Side-chain swaps in a nanobody against a Lacticaseibacillus MarR-type protein

The target is an HTH marR-type domain-containing protein from Lacticaseibacillus: MKKSIIRAMASADEFSRHIHSVPNTPLNATQLDILFNIASSVDAIRPSELAARMNVARPIITKGAAPLIDLGYLSKVPDANDGRSFTYAITRSGESLTAGLLGQQYYQNMDKLFEVLGKKKLNKLTRLLDEANAALR

The starting binder is a 119-residue nanobody (VHH): QVQLVESGGGLVQAGGSLRLSCGASGTTDNIFVMGWYRQASGKQRELVASISSFGITYYADSVKGRFTISRDNAKNTVYLQMNSLKPEDTAVYYCKARRFRGSTREKYWGQGTQVTVSS

Co-folded model of the target and the binder:
Amino acid sequence: MKKSIIRAMASADEFSRHIHSVPNTPLNATQLDILFNIASSVDAIRPSELAARMNVARPIITKGAAPLIDLGYLSKVPDANDGRSFTYAITRSGESLTAGLLGQQYYQNMDKLFEVLGKKKLNKLTRLLDEANAALR
Amino acid sequence: QVQLVESGGGLVQAGGSLRLSCGASGTTDNIFVMGWYRQASGKQRELVASISSFGITYYADSVKGRFTISRDNAKNTVYLQMNSLKPEDTAVYYCKARRFRGSTREKYWGQGTQVTVSS
């Protein structure tokens, strides 16, 4: 009995990690990595530092960032001490896009679950989880 | 305005653990990222870890695998779990938050909390 509960908790934890995975999107992997790294940066980030974080050559960053800047998802922030250097910062629209991509992946995962499990099994899963949550309150 | 209040600093033996907390109050809507910096005596302030409003994290190489950042959006609070502490981790730890006001990005700092790791 205790082993079945431990297995159920491990399965629920793994399930949760899958549904929060990075979304499948028309943006390429480099653009996604750039957006997510900048969105998690407390400060505006230099292209060289971003390249180091992503383990890529700097030209890959500058080429990948240019379309994102043109679309208004990133901005260049001039260095106050050096007018020839700059950092990347996420814009409000870039933040909204990043949040939407995570939401889109959640929706895509729900479609996959419906296709594989079907309505009847999903309803049963929901009832069992609701009962478990109620017991633990 | 946003106020950041840190807690959890102190003295700990090498190999020990501490958990820092940083609570945000005031106009906390639109905070899009929070993080921890540290400044050792005579050194520049360095980024330790950060977390976005939707949970994407970054860690400095020097703390990867030992420190874990987490965030409670309901409480507007960020945490730094520091395990396997080394004397080199001794520093004042500062919380920082970034917030949108319209299109403008604002920044706010906490007062800092001292962490001292004895050998």

The site combines an exposed target loop, S41 to A44, with nearby helices carrying F36, S40, R53, R92, E95 and L102, and a strand carrying A89 and I90. Binder V33, Y37, K96 and R98 surround the loop, CDR2 lies against the helices, and binder F100 covers target I90, T91, R92 and E95. Numbering is sequential along each chain and follows no antibody scheme. All structures and effects on binding here are computational predictions, not measurements.

Each variant is built on the best design so far, called the baseline, and swaps always refer to the binder.

1. Carrying F32L, the binder is predicted to outperform the starting design. In CDR1, F32 touches target I90 and E95, while the smaller leucine touches only E95. Binder R98 gains a salt bridge to target E95 and hydrogen bonds to the backbone of target A39 and S41. Removing the ring may let that arginine settle better, outweighing the lost hydrogen bonds from binder N30 and S53 and the lost contact of binder Y37 with target V42. F32L joins the baseline.

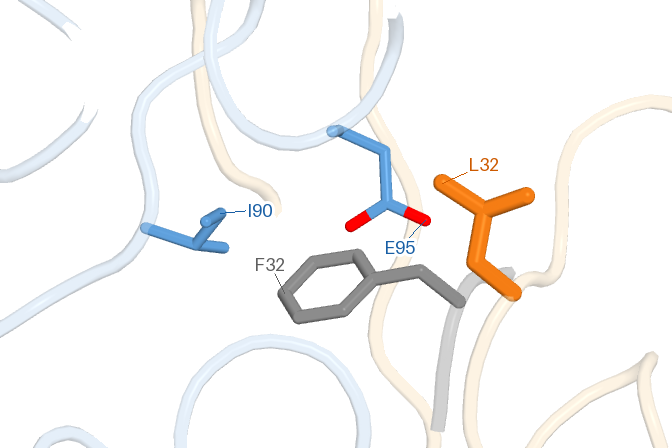
F32L beside target I90 and E95, with the old side chain in gray, the new one in orange and target residues in blue. Dashes in these pictures mark polar contacts in a single prediction; a bond that most other predictions lack is treated as absent in the text.

2. Per the model, V33I probably lowers affinity sharply. This CDR1 valine fits against target S40, S41 and V42. Isoleucine keeps only V42, and neighboring binder L32 loses target E95. The fit seems too close to accept even one more carbon, so valine stays.

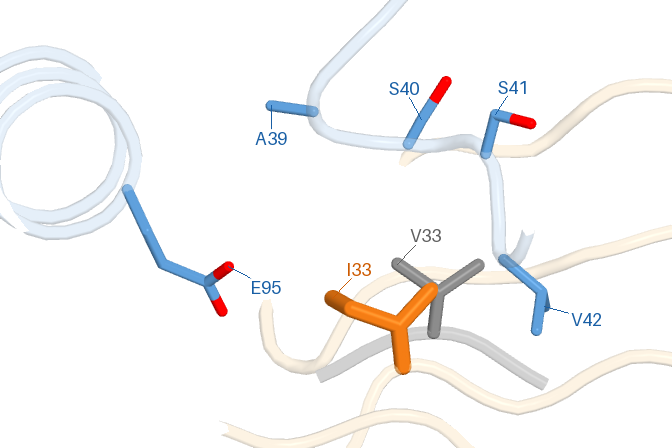
V33I with target A39, S40, S41, V42 and E95.

3. The K96E+R98H+F100V variant is expected to engage the target far less strongly than the baseline. It has no reliable modelled pose, so only the old CDR3 contacts offer clues. K96E puts an acid where lysine pairs with target D43, R98H shortens the side chain linking target E95 to the backbone of A39 and S41, and F100V removes a broad aromatic contact. Any of these could account for the drop.

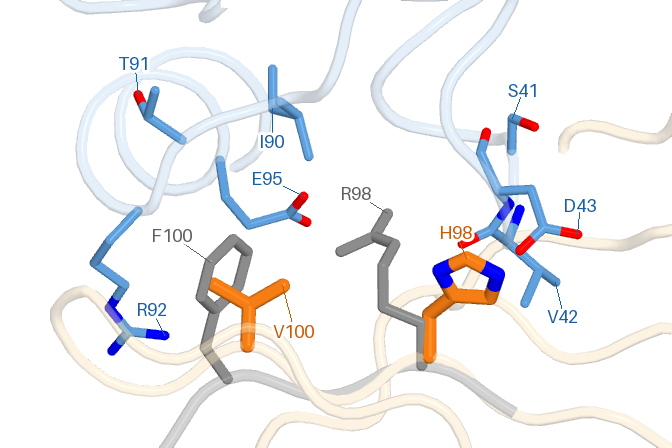
R98H+F100V laid onto the baseline pose, near target S41 to D43, I90 to R92 and E95.

4. F54W+R98K+S103L+R105K, compared with the baseline, is predicted to reduce affinity greatly. The binder cannot be placed with confidence. Lysine keeps the charge of R98 but lacks the branched guanidinium that donates hydrogen bonds in several directions, and tryptophan may be too large for the place F54 holds against target A99, L102 and Y107. The effects of the four swaps cannot be separated.

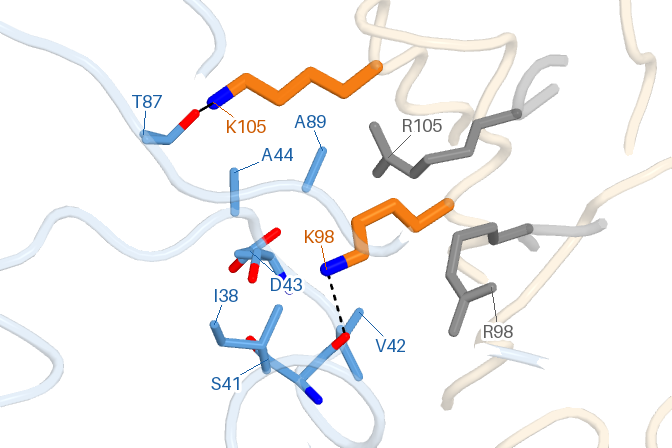
R98K+R105K with target I38, S41 to A44, T87 and A89.

5. In the I56S+Y58W+R105E variant, predicted recognition is far poorer than in the baseline, with no dependable pose. Serine gives up the hydrophobic bulk that I56 sets against target S40 and L102, tryptophan enlarges the ring beside target R53, and glutamate reverses a charge near target A89. Each is a plausible cost, though none is isolated.

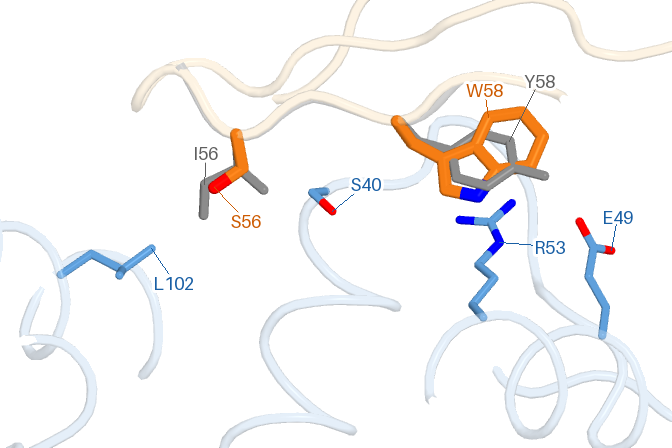
I56S+Y58W overlaid on the baseline pose, with target S40, E49, R53 and L102.

6. Applied to this binder, I56L is predicted to be roughly neutral. Leucine keeps the CDR2 contacts with target S40 and L102 and adds F36, while binder R105 gains a hydrogen bond to the backbone of target V42. These additions bring no clear benefit, suggesting that either aliphatic shape serves this patch. The baseline keeps I56.

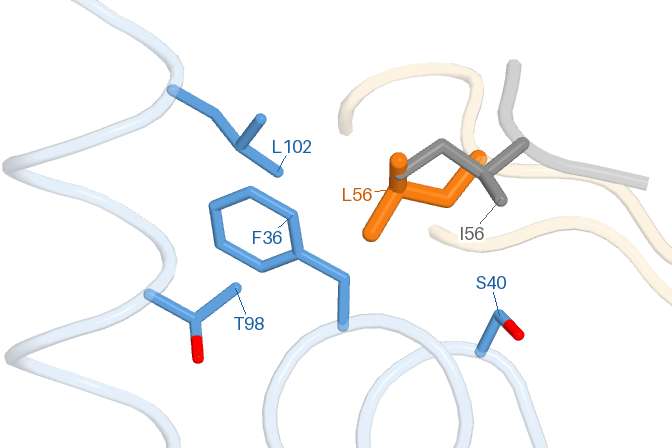
I56L among target F36, S40, T98 and L102.

7. With V33I+Y58H+R105K, the binder is predicted to fall far short of the baseline. No trustworthy pose emerges. V33I is already very costly alone, so crowding at target S40 to V42 could be explanation enough. That leaves little to conclude about the other two swaps.

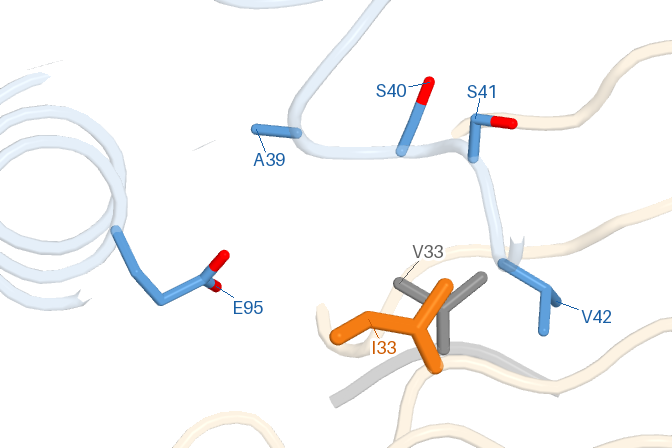
V33I laid onto the baseline pose, beside target A39 to V42 and E95.

8. According to the model, S52H+Y58H+K107F probably boosts affinity. In CDR2, H52 keeps the serine's contact with target S40 and reaches E95 with a hydrogen bond, while H58 stays against target R53 and adds a hydrogen bond to it. In CDR3, K107F trades a salt bridge with target D43 for hydrophobic contact with V42. Binder F54 also picks up target G103. Histidine's mix of a flat ring and polar nitrogens may suit both CDR2 positions, but the gain belongs to the set, and all three swaps enter the baseline.

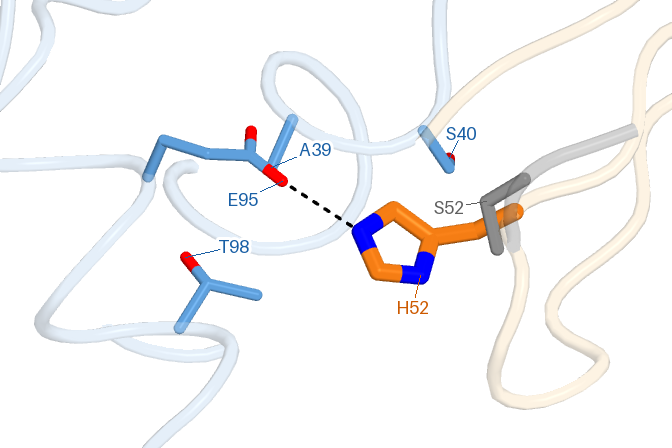
S52H with target A39, S40, E95 and T98.

9. The S50L+H52A+K96R+G102Q variant is computed to bind much more weakly than the new baseline, and its placement is uncertain. S50L removes the hydroxyl that bonds to the backbone of target S40, and H52A removes the hydrogen bond to target E95. K96R alters the geometry of the charge facing target D43, while G102Q may restrict the backbone shape that lets CDR3 bond to target R92.

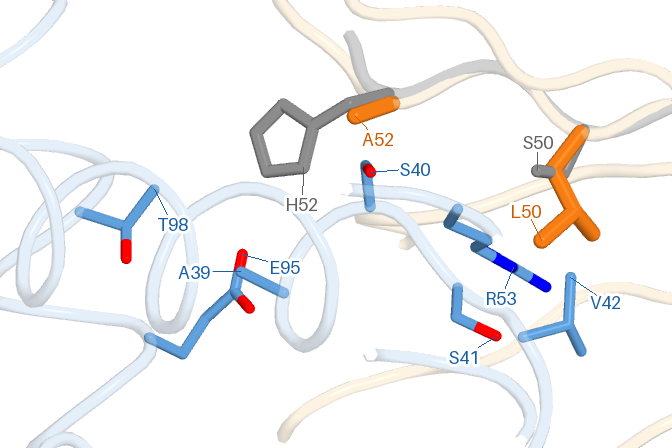
S50L+H52A superimposed on the baseline pose, near target A39 to V42, R53 and E95.

10. H58E, set against the baseline, is predicted to reduce affinity severely. Histidine both rests against target R53 and hydrogen-bonds to it. Glutamate looks like a natural partner for arginine, yet the variant has no reliable pose. Since tyrosine and histidine both serve here, a ring may matter more than opposite charge, and nearby target E49 might also repel an acid.

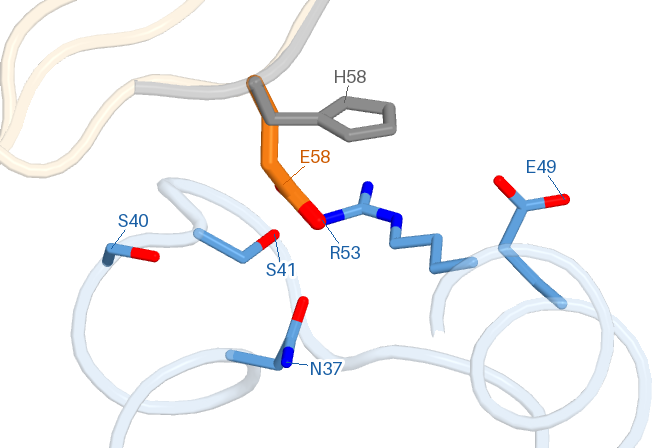
H58E laid onto the baseline pose, with target N37, S40, S41, E49 and R53.

11. For L32W+K96M+R98Y+G102D, modelled recognition is much poorer than the baseline's, and no convincing complex forms. K96M and R98Y remove the positive partners of target D43 and E95. L32W returns bulk to a position that benefits from trimming, and G102D replaces a flexible glycine beside target R92. Losing the salt bridges is a likely contributor.

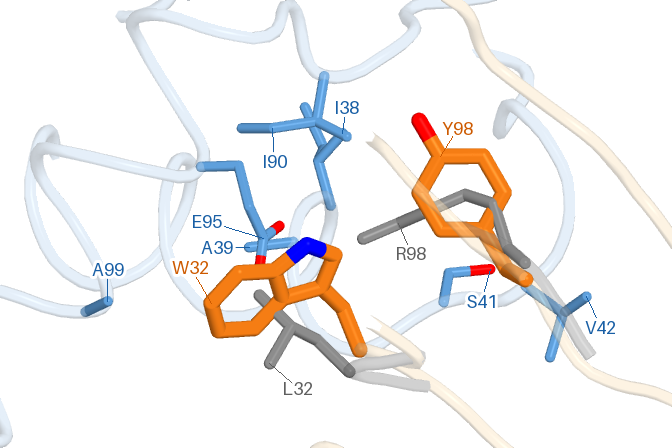
R98Y+L32W overlaid on the baseline pose, near target A39, S41, V42, I90 and E95.

12. On its own, R98V is predicted to be highly detrimental to binding. Valine touches target V42 but cannot replace the salt bridge to E95 or the hydrogen bonds to the backbone of A39 and S41. Binder F107 also loses target V42. This single swap is the clearest evidence that the arginine's polar network matters, and R98 stays.

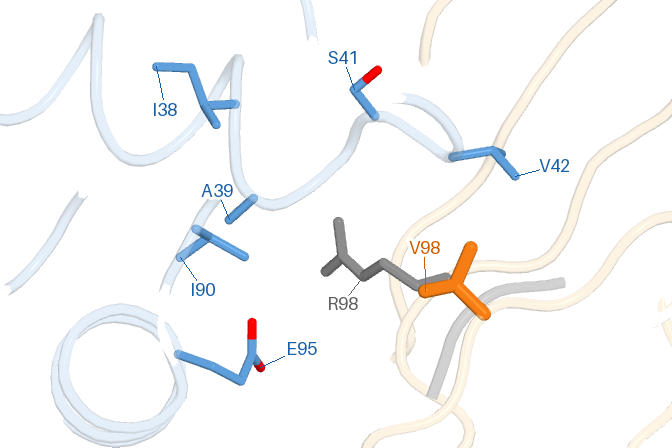
R98V with target I38, A39, S41, V42, I90 and E95.

13. The binder carrying S50T is predicted to roughly match the baseline. Threonine preserves the CDR2 serine's hydrogen bond to the backbone of target S40, and its extra methyl group appears tolerated without adding anything. The baseline retains serine.

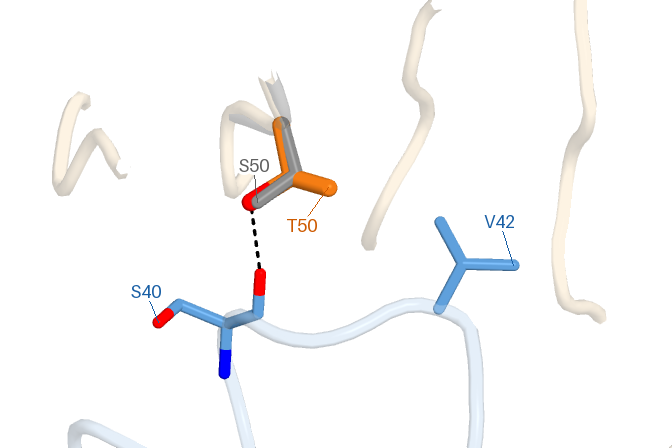
S50T beside target S40 and V42, with the baseline binder laid onto the variant's pose.

14. Per the model, S50A+F54L+F100P probably causes a large loss of affinity. The pose is unresolved. Alanine lacks the hydroxyl that serine and threonine offer target S40, leucine presents less surface to target A99, L102 and G103, and proline both removes the F100 ring and constrains CDR3. The damage may come from several places at once.

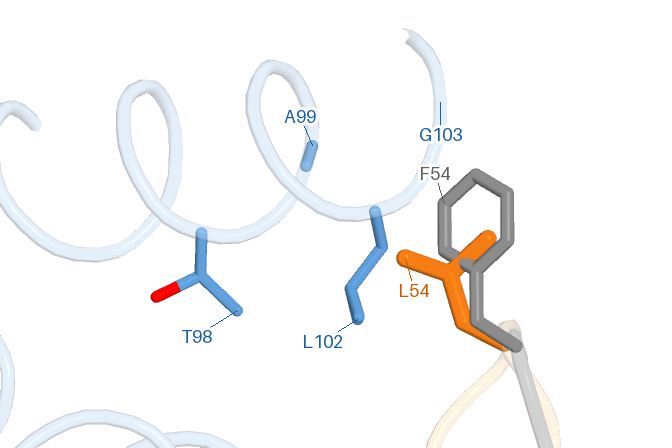
F54L placed on the baseline pose, against target T98, A99, L102 and G103.

15. The G35R+S50N+R98G variant is expected to hold the target far less strongly than the baseline, again without a dependable pose. Binder G35 only grazes target V42, and an arginine there may find no room. S50N changes the group bonding to the backbone of target S40. Given the R98V result, losing the R98 side chain could be sufficient by itself.

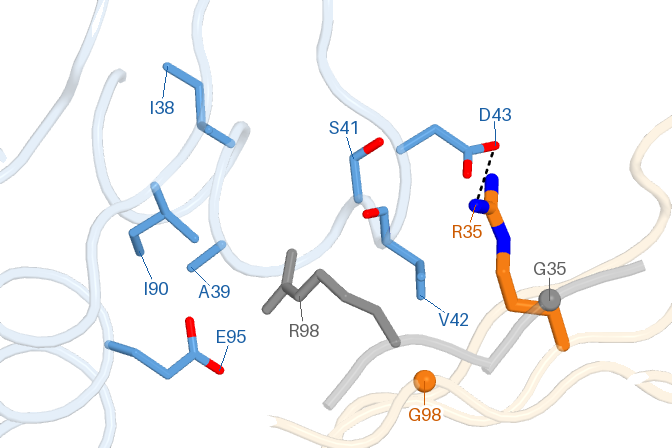
R98G+G35R with target A39, S41, V42, D43 and E95.

16. F54T+R98A+F100L, relative to the baseline, is predicted to cut affinity steeply. The model settles on no clear binding mode. Alanine cannot make the R98 polar contacts, and the rings lying on target A99, L102 and G103 and on target I90 to R92 both disappear. With R98 gone too, the cost of either ring remains unknown.

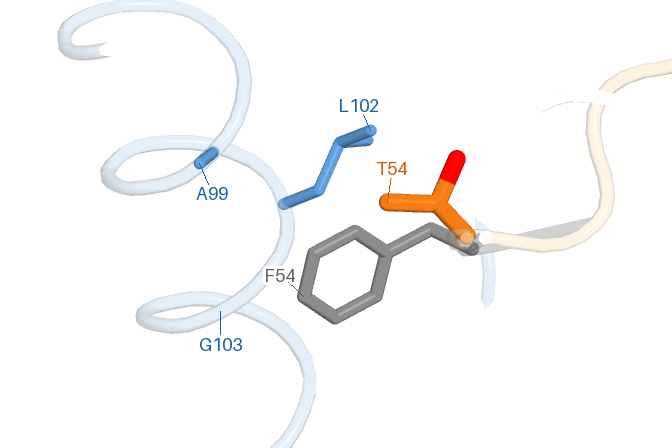
F54T laid onto the baseline pose, near target A99, L102 and G103.

17. In the R105W variant, predicted recognition is far worse than in the baseline. This CDR3 arginine only brushes target A44, V77, A89 and I90. Tryptophan instead lies against target E95, while binder F100 loses target I90 and T91 and binder V33 loses target S41. The large ring seems to disturb its neighbors, so a lightly engaged position is not necessarily free to change.

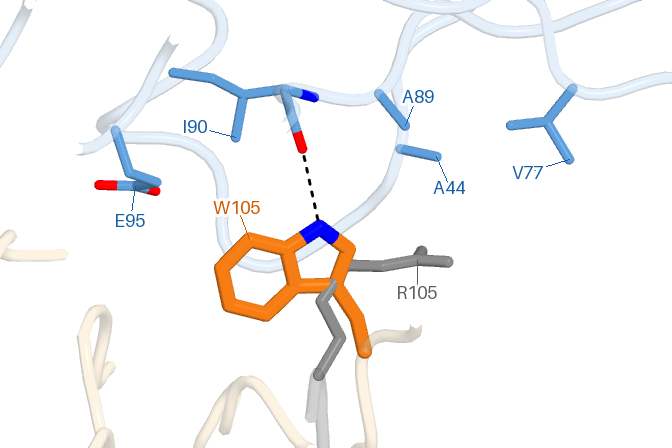
R105W with target A44, V77, A89, I90 and E95.

18. Applied together, S53L+F54Y+I56L+S103E are predicted to benefit binding. Y54 keeps the phenylalanine's contacts with target A99, L102 and G103, extends to Y106 and Y107, and hydrogen-bonds to Y107. Binder E103 sits against target R92, which serine only skims, and their opposite charges may help. Binder L56 keeps the same partners, and position 53 has no consistent contact before or after. Meanwhile, binder H52 loses its hydrogen bond to target E95, and framework R19 meets the like-charged target R137. Y54 and E103 are plausible sources of the gain, though neither is tested alone. All four swaps are kept.

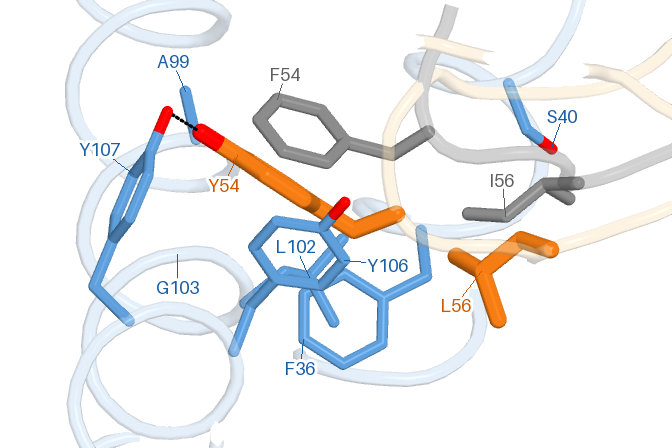
F54Y+I56L with target F36, S40, A99, L102, G103, Y106 and Y107.

The best design overall carries F32L+S52H+S53L+F54Y+I56L+Y58H+S103E+K107F. Its interface is confidently modelled, and it is predicted to bind far better than the starting nanobody.

Its sequence is: QVQLVESGGGLVQAGGSLRLSCGASGTTDNILVMGWYRQASGKQRELVASIHLYGLTHYADSVKGRFTISRDNAKNTVYLQMNSLKPEDTAVYYCKARRFRGETREFYWGQGTQVTVSS

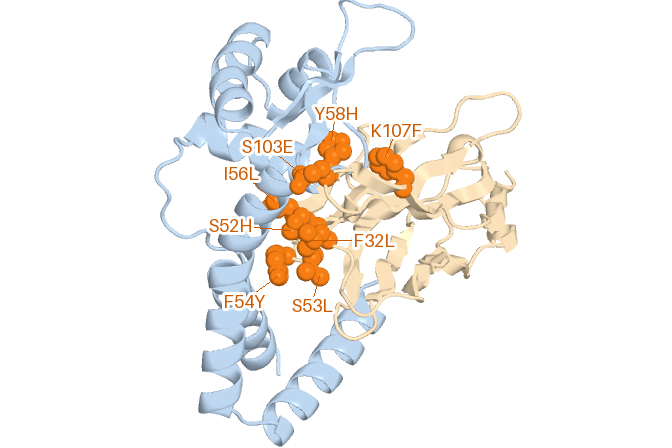
The whole final complex, with the target in pale blue, the binder in pale orange and side chains that differ from the start as orange spheres.

The predictions favor a binder that closely surrounds target A39 to D43. Arginine at binder position 98 has the strongest support, bonding to that backbone while pairing with target E95. Around it, the favored arrangement has valine at 33, a small hydroxyl at 50, leucine in preference to phenylalanine at 32, and binder Y37 and K96 facing target D43. Binder F107 adds hydrophobic cover for target V42.

Along the helices, the predictions favor a modest ring at binder 58 against target R53, leucine or isoleucine at 56, and aromatics at 54 and 100, with tyrosine at 54 reaching target Y107. Binder H52 lies against target S40 and L102, and binder G102 and E103 meet target R92. The preferences at 52, 54, 96, 100, 102, 103 and 107 are less certain because they come only from combined swaps.

The changes to avoid, on these predictions, are replacing R98, enlarging V33, putting glutamate at 58 and placing tryptophan at 105.